Minibinder variants against a DUF4828 domain-containing protein

The target is a DUF4828 domain-containing protein, and the sequence used here may be a single domain of it. Its binding site consists mainly of strands and loops, with exposed aromatic rings flanked by charged side chains.

Target sequence: MIKKMIYFLGSLITVLSSFIYLKKKKQAEKSEGLSKYQGTWFFSVSQQKQQLQITSDYTFLINGQSLGTSVVEIDEYRLVVRDQYGFYLIFSYPEQTLYDESADTSYKLLSEK

Starting binder, 70 residues: SEELDRAARERLSFLPRVMAIDDPERFRPVGRAFLRFLERYEQAGPLSPEVQALLDEARARVEARLAALQ

Co-folded model of the target and the binder:
Amino acid sequence: MIKKMIYFLGSLITVLSSFIYLKKKKQAEKSEGLSKYQGTWFFSVSQQKQQLQITSDYTFLINGQSLGTSVVEIDEYRLVVRDQYGFYLIFSYPEQTLYDESADTSYKLLSEK
Amino acid sequence: SEELDRAARERLSFLPRVMAIDDPERFRPVGRAFLRFLERYEQAGPLSPEVQALLDEARARVEARLAALQ
Repeated sequence: MIKKMIYFLGSLITVLSSFIYLKKKKQAEKSEGLSKYQGTWFFSVSQQKQQLQITSDYTFLINGQSLGTSVVEIDEYRLVVRDQYGFYLIFSYPEQTLYDESADTSYKLLSEK
Repeated sequence: SEELDRAARERLSFLPRVMAIDDPERFRPVGRAFLRFLERYEQAGPLSPEVQALLDEARARVEARLAALQ
């Protein structure tokens, strides 16, 4: 009688611990997955090297200058921001590209190691 | 359509920020991009008469400044 209850309680604790672990892991994976955009990236415009910095708040800096961006959409596949003049900038993570709507051009991004 | 009018009005709402650019080297590409989007809305048309009038005024202001910078 007492052995069945101890086994049942131990099973419940294991299930609850697994659920808490999975929730924490999913939150960490989601946060880590979104942080992959942050940092320093490089691309070329007419053979001139350009620097894109994406801050902890997902603000875009081009060659150190803020574009006054606001985040429109962010997920594991893309980061979409709108600059202060209303033009979109789209970082497509699988392709490693930056689409600049104001230039109607996509650039290949290279990360800083 | 109402959706097209709304999109055009939203784009036109950025005109004051575009016109506030003092540096000609910054204004030229931004102004040209702005005009390109106005053209796209007209090509998608028709726009309402009110939105078309706003678009025409915005185009004239940006075109005049681009011409003055040559």

The binder meets the site with two helices. Helix 1 lies mostly along the target stretch from R82 to G86, while helix 2 runs from target Y85 and F87 across to the segment from E101 to D104. All structures and binding outcomes here are computed predictions of the interface, with no experiment behind them. Each design is compared with the baseline, meaning the best design so far, which at first is the starting binder.

Design 1. The mutation is R to Q at position 40, in helix 2. All told, this variant is predicted to bind the target more weakly. Binder R40 forms a salt bridge with target D104, whereas the glutamine variant cannot be placed on the target with confidence. Glutamine is polar but neutral, so the lost charge pairing is the likely cost. R40 stays.

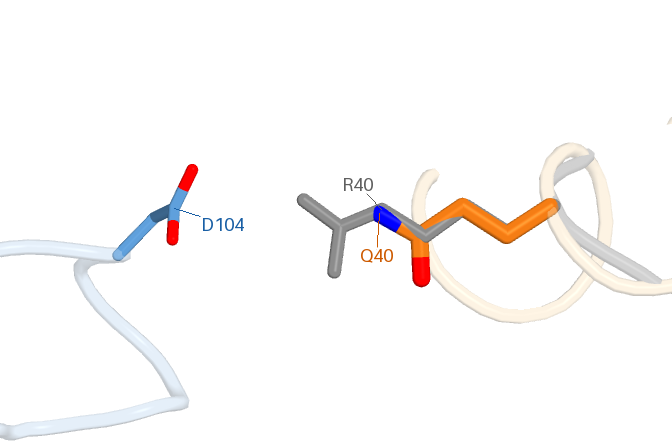
R to Q at position 40 beside target D104, with the variant laid onto the earlier pose, the old side chain in gray, the new one in orange and the target in blue. The close-ups each come from a single predicted structure, whose polar contacts are dashed; the discussion ignores those that don't recur across predictions.

Design 2. For E to N at position 10, in helix 1, the computed verdict is strongly detrimental. The binder's glutamate pairs with target R82, and with asparagine there is no reliable model of the complex. A shorter, uncharged side chain probably cannot hold the arginine in the same way, and E10 is kept.

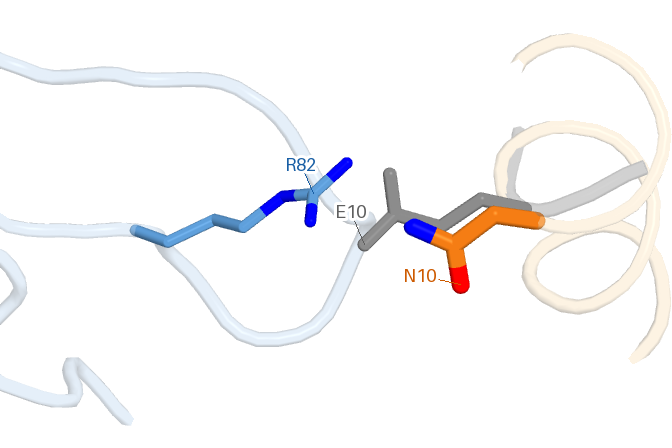
E to N at position 10 near target R82, with the variant overlaid on the earlier pose.

Design 3. After F to R at position 14, in helix 1, the predicted affinity for the target is much lower. Binder F14 rests against target R82, Q84, Y85 and G86, while the variant's placement is uncertain. Arginine removes a flat hydrophobic ring and would bring a positive charge close to target R82, and either could be responsible. The baseline is unchanged.

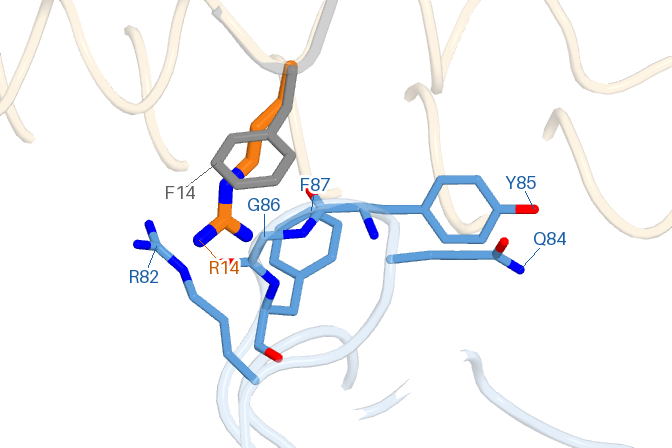
F to R at position 14, with the variant laid onto the earlier pose among target R82, Q84, Y85, G86 and F87.

Design 4. R to N at position 36, in helix 2, versus the baseline: far weaker predicted binding. Binder R36 hydrogen-bonds to the backbone of target S102, and the variant has no well-defined bound arrangement. Asparagine can also donate a hydrogen bond, but it may be too short to span this gap. R36 remains.

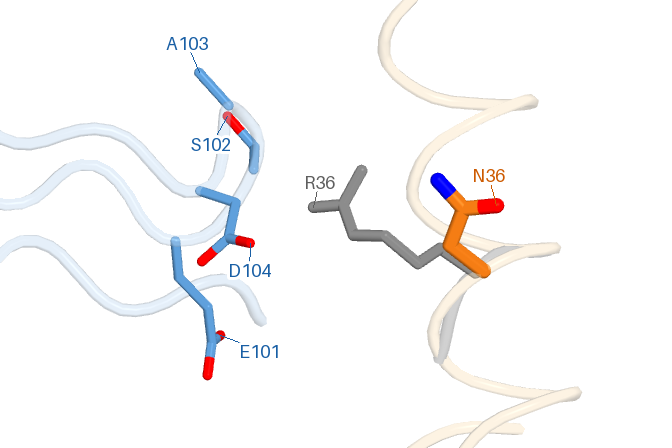
R to N at position 36 facing target E101 through D104, with the variant overlaid on the earlier pose.

Design 5. The mutation is R to N at position 17, in helix 1. Overall, the variant is predicted to bind the target more strongly. Like the arginine, the asparagine hydrogen-bonds to the backbone of target Q84 and lies against target Y85, so the contacts alone do not explain the gain. A shorter side chain may give up less freedom in making them. N17 joins the baseline.

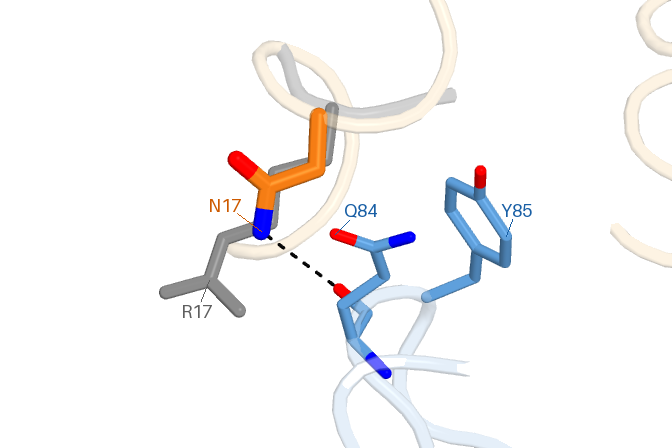
R to N at position 17, with target Q84 and Y85.

Design 6. With A to K at position 33, in helix 2, the predicted effect is severely detrimental. The binder's alanine sits against target F87 and S102, and the lysine variant yields no dependable placement. A space that suits a methyl group probably has little room for a long, charged side chain. A33 is retained.

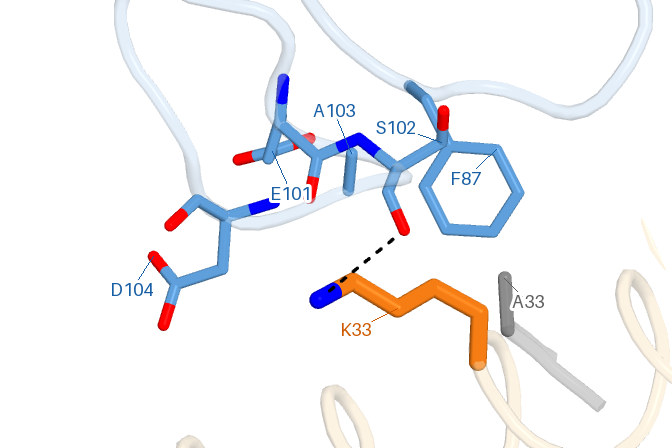
A to K at position 33, with target F87 and E101 through D104.

Design 7. After F to I at position 14, the modelled affinity is much lower. The phenylalanine covers target R82 and Q84 through G86, but where the isoleucine variant would sit is unclear. Isoleucine is hydrophobic too, which suggests that this surface needs the breadth or flatness of a ring as well. F14 stays.

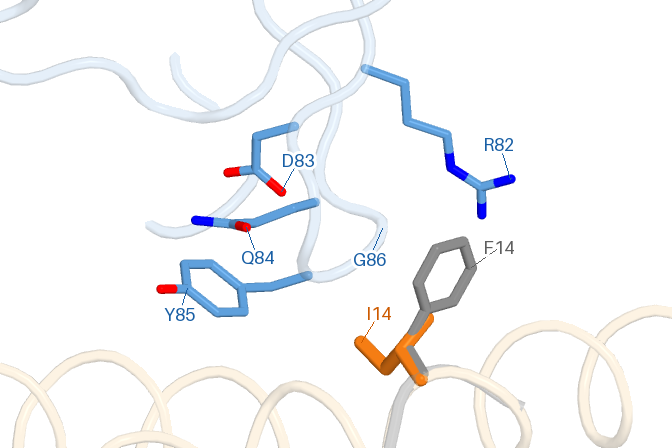
F to I at position 14 against target R82 through G86, with the variant laid onto the earlier pose.

Design 8. R to H at position 26, in helix 2, versus the baseline: stronger predicted binding. The arginine hydrogen-bonds to target Y85, whereas the histidine nestles against that tyrosine. Its compact ring may fit better around Y85, which binder V18, I21 and V30 already touch in the starting design. H26 is carried forward with N17.

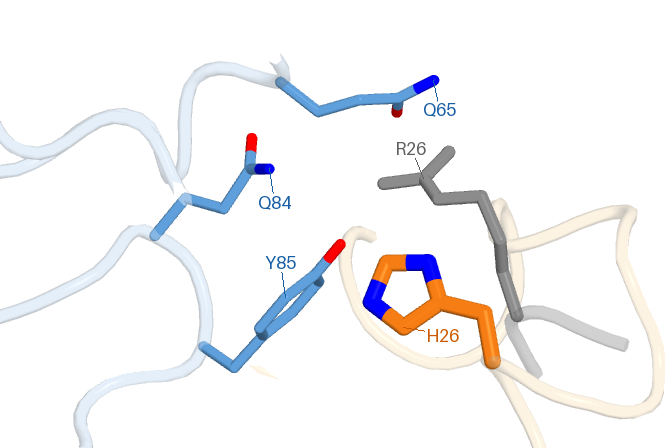
R to H at position 26, with target Q65, Q84 and Y85.

Design 9. The mutation is F to Q at position 14. All told, this variant is expected to bind far more weakly. The ring's contact with target R82, Q84, Y85 and G86 gives way to a complex too uncertain to interpret. Glutamine is neutral, so charge repulsion is not needed for a loss here, and the missing ring is the likelier cause. The baseline stands.

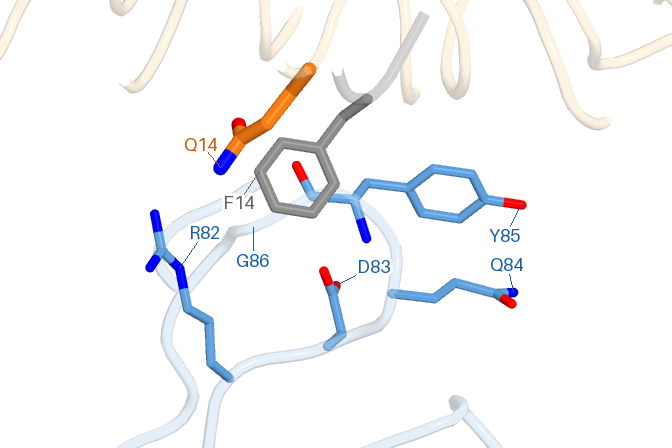
F to Q at position 14, with target R82 through G86.

Design 10. For A to L at position 33, the computed verdict is strongly detrimental. Leucine touches target F87 and S102 just as alanine does, but contacts change on the other helix. Binder R11 gains a salt bridge with target E101 while losing its hydrogen bond to the target Y85 backbone and its contact with target F87. Binder N17 also stops resting on target Y85. Together with the lysine result, this suggests that bulk at position 33 disturbs how the binder sits. A33 is kept.

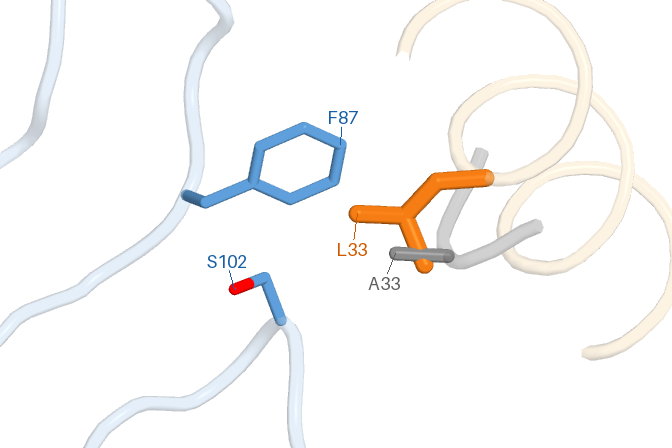
A to L at position 33, with target F87 and S102.

Design 11. After R to N at position 11, in helix 1, the predicted affinity is lower. Binder R11 hydrogen-bonds to the backbone of target Y85 and G86 and leans on target F87, although it lies near the like charge of target R82. Asparagine only grazes target R82 and G86. Relief from the repulsion apparently does not repay the lost contacts, and R11 remains.

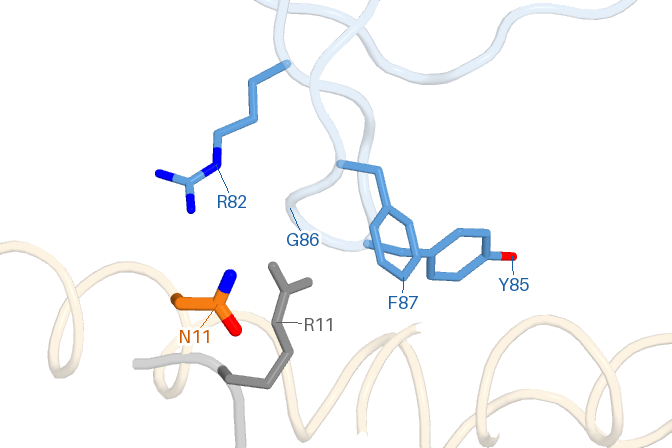
R to N at position 11, with target R82, Y85, G86 and F87.

Design 12. F to R at position 14, now versus the baseline carrying N17 and H26: far weaker predicted binding. The arginine leaves the patch formed by target R82 and Q84 through G86, and makes a salt bridge with target E101 instead. That charge pair seems a poor exchange for the aromatic packing. The mutation is dropped.

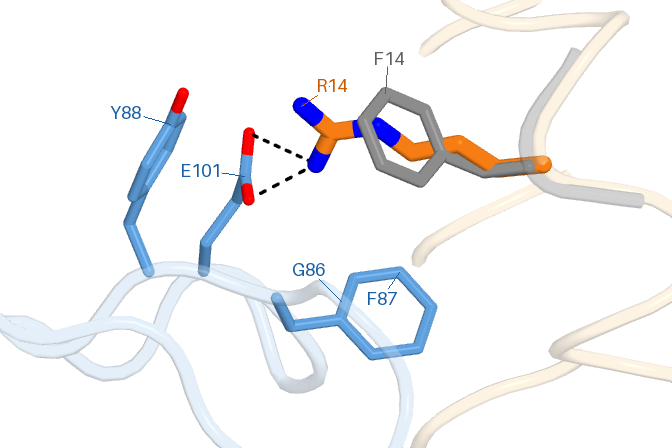
F to R at position 14 near target G86, F87, Y88 and E101, with the old binder laid onto the new pose.

Design 13. The mutation is N to H at position 17. On balance, the variant is predicted to bind far more weakly. Histidine keeps the hydrogen bond to the target Q84 backbone and the contact with target Y85. Elsewhere, binder R11 trades its hydrogen bond to the target Y85 backbone for a salt bridge with target E101. These changes do not readily explain so large a loss, though both arginine and histidine trail asparagine, so a small side chain may fit best. N17 stays.

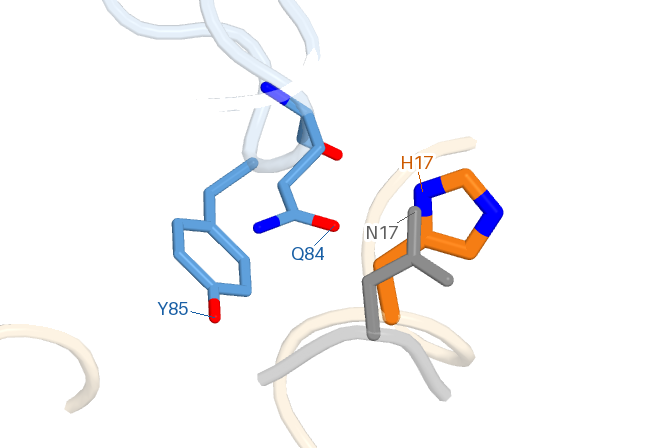
N to H at position 17, with target Q84 and Y85.

Design 14. For F to V at position 37, in helix 2, the computed verdict is beneficial. Valine contacts target F87 and E101 as the phenylalanine does, but the binder shifts, and its F34 now reaches target F87. Binder R11 gains a salt bridge with target E101 and lets go of target F87 and the target Y85 backbone. The same R11 exchange accompanies a loss in design 10, so it is unlikely to explain the gain alone. More plausibly, the smaller side chain lets helix 2 settle around target F87. V37 enters the baseline.

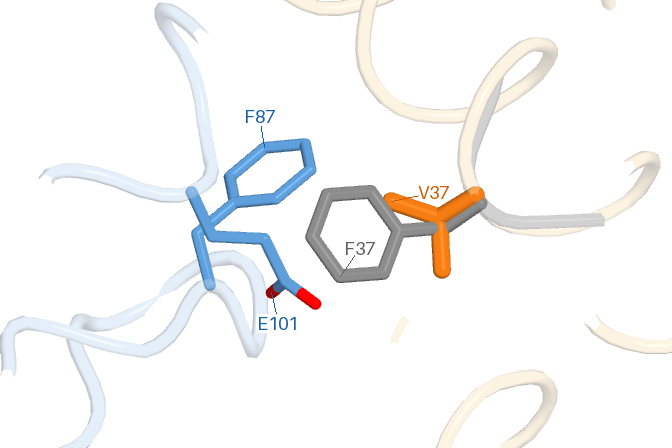
F to V at position 37 beside target F87 and E101, with the old binder overlaid on the new pose.

Design 15. After R to M at position 36, the predicted affinity is about the same. In this baseline, R36 hydrogen-bonds to the backbone of target E101 and S102, whereas methionine lies against target S102 and D104. Packing by a long side chain seems able to replace those bonds, which fits the idea that asparagine lacks reach, although that mutation is made on an earlier baseline. R36 is kept.

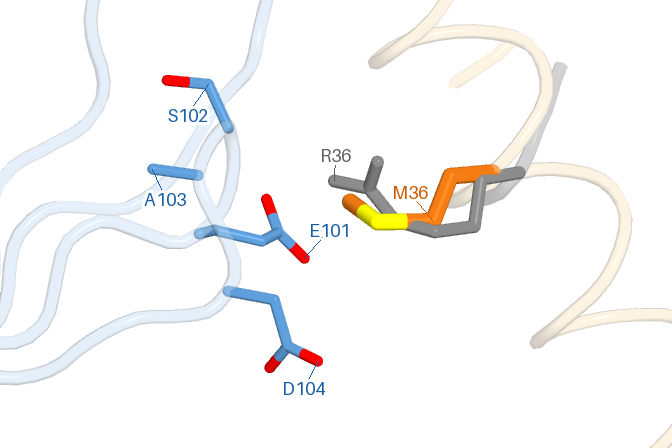
R to M at position 36, with target E101 through D104.

Design 16. F to R at position 14 versus the baseline that now includes V37: far weaker modelled binding. The binder adopts a different pose, with the arginine against target F87, Y88 and E101 and salt-bridged to E101. These contacts apparently cannot replace the ring's fit over target R82 and Q84 through G86. F14 remains.

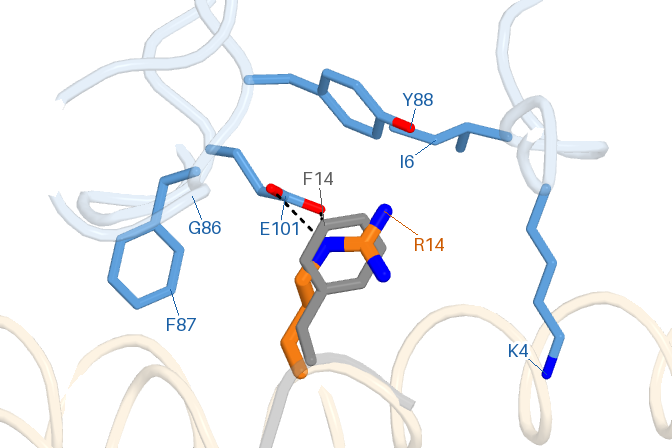
F to R at position 14 with target K4, I6, G86, F87, Y88 and E101, the old binder being laid onto the new pose.

Design 17. The mutation is F to W at position 34, in helix 2. All told, the variant is predicted to bind about as well as the baseline. Tryptophan preserves the contact with target F87 and adds a hydrogen bond to the target Y85 backbone. The new bond may only offset the cost of fitting a larger ring or of removing water from its polar group. F34 stays.

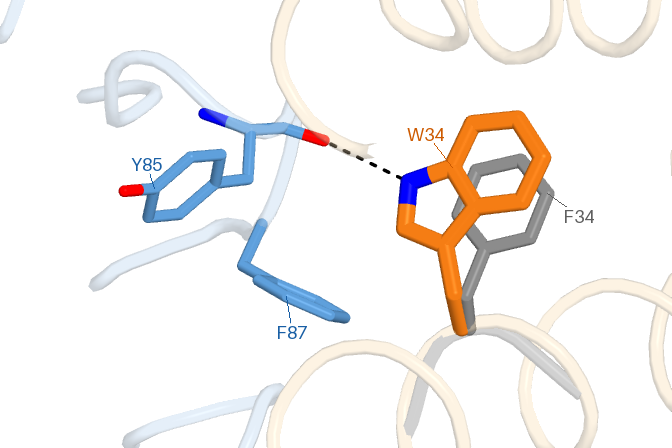
F to W at position 34, with target Y85 and F87.

Design 18. For L to E at position 4, in helix 1, the computed verdict is essentially inconsequential. Neither side chain keeps a consistent contact with the target, which probably explains why swapping a hydrophobic residue for a charged one matters so little. L4 is retained.

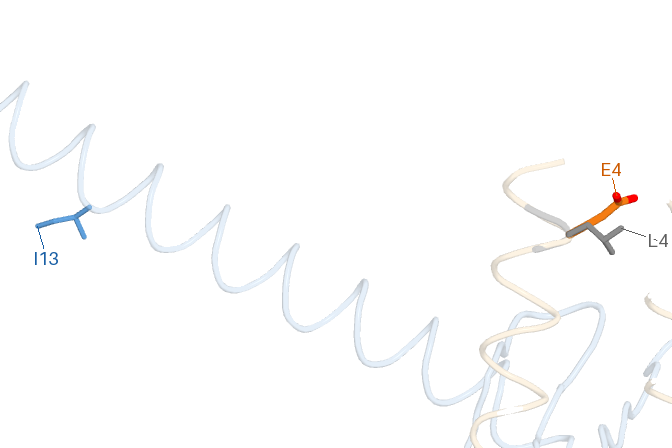
L to E at position 4, with target I13.

The best design overall is design 14, which combines R to N at position 17, R to H at position 26 and F to V at position 37. Its predicted binding is far better than that of the starting binder, and its interface is modelled with confidence.

Final binder sequence: SEELDRAARERLSFLPNVMAIDDPEHFRPVGRAFLRVLERYEQAGPLSPEVQALLDEARARVEARLAALQ

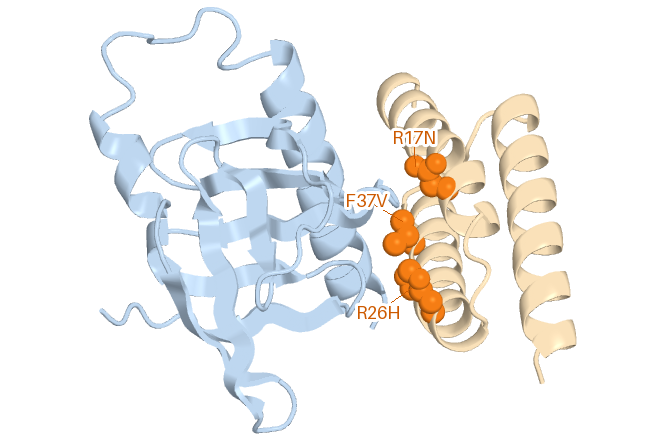
The whole final complex, with the target in pale blue, the binder in pale orange and the side chains that differ from the start as orange spheres.

The predictions favor a binder that fits closely around target Y85 and F87. Binder N17, V18, I21, H26 and V30 surround Y85, with H26 also hydrogen-bonding to it in the final model, while binder V30, A33, F34 and V37 meet F87. Position 14 wants its phenylalanine, since charged, polar and aliphatic replacements all fare far worse. Compact side chains are preferred at several other places: asparagine at 17, histidine at 26, alanine at 33 and valine at 37. Position 34 accepts either phenylalanine or tryptophan.

Around this core, the predictions favor complementary charge and sufficient reach. That means glutamate at 10 for target R82, arginine at 40 for target D104, arginine at 11 for target E101 and the target G86 backbone, and a long side chain, arginine or methionine, at 36. The changes to avoid are removing the ring at 14, adding bulk at 33, placing histidine at 17, and putting shorter neutral amides at 10, 11, 36 or 40.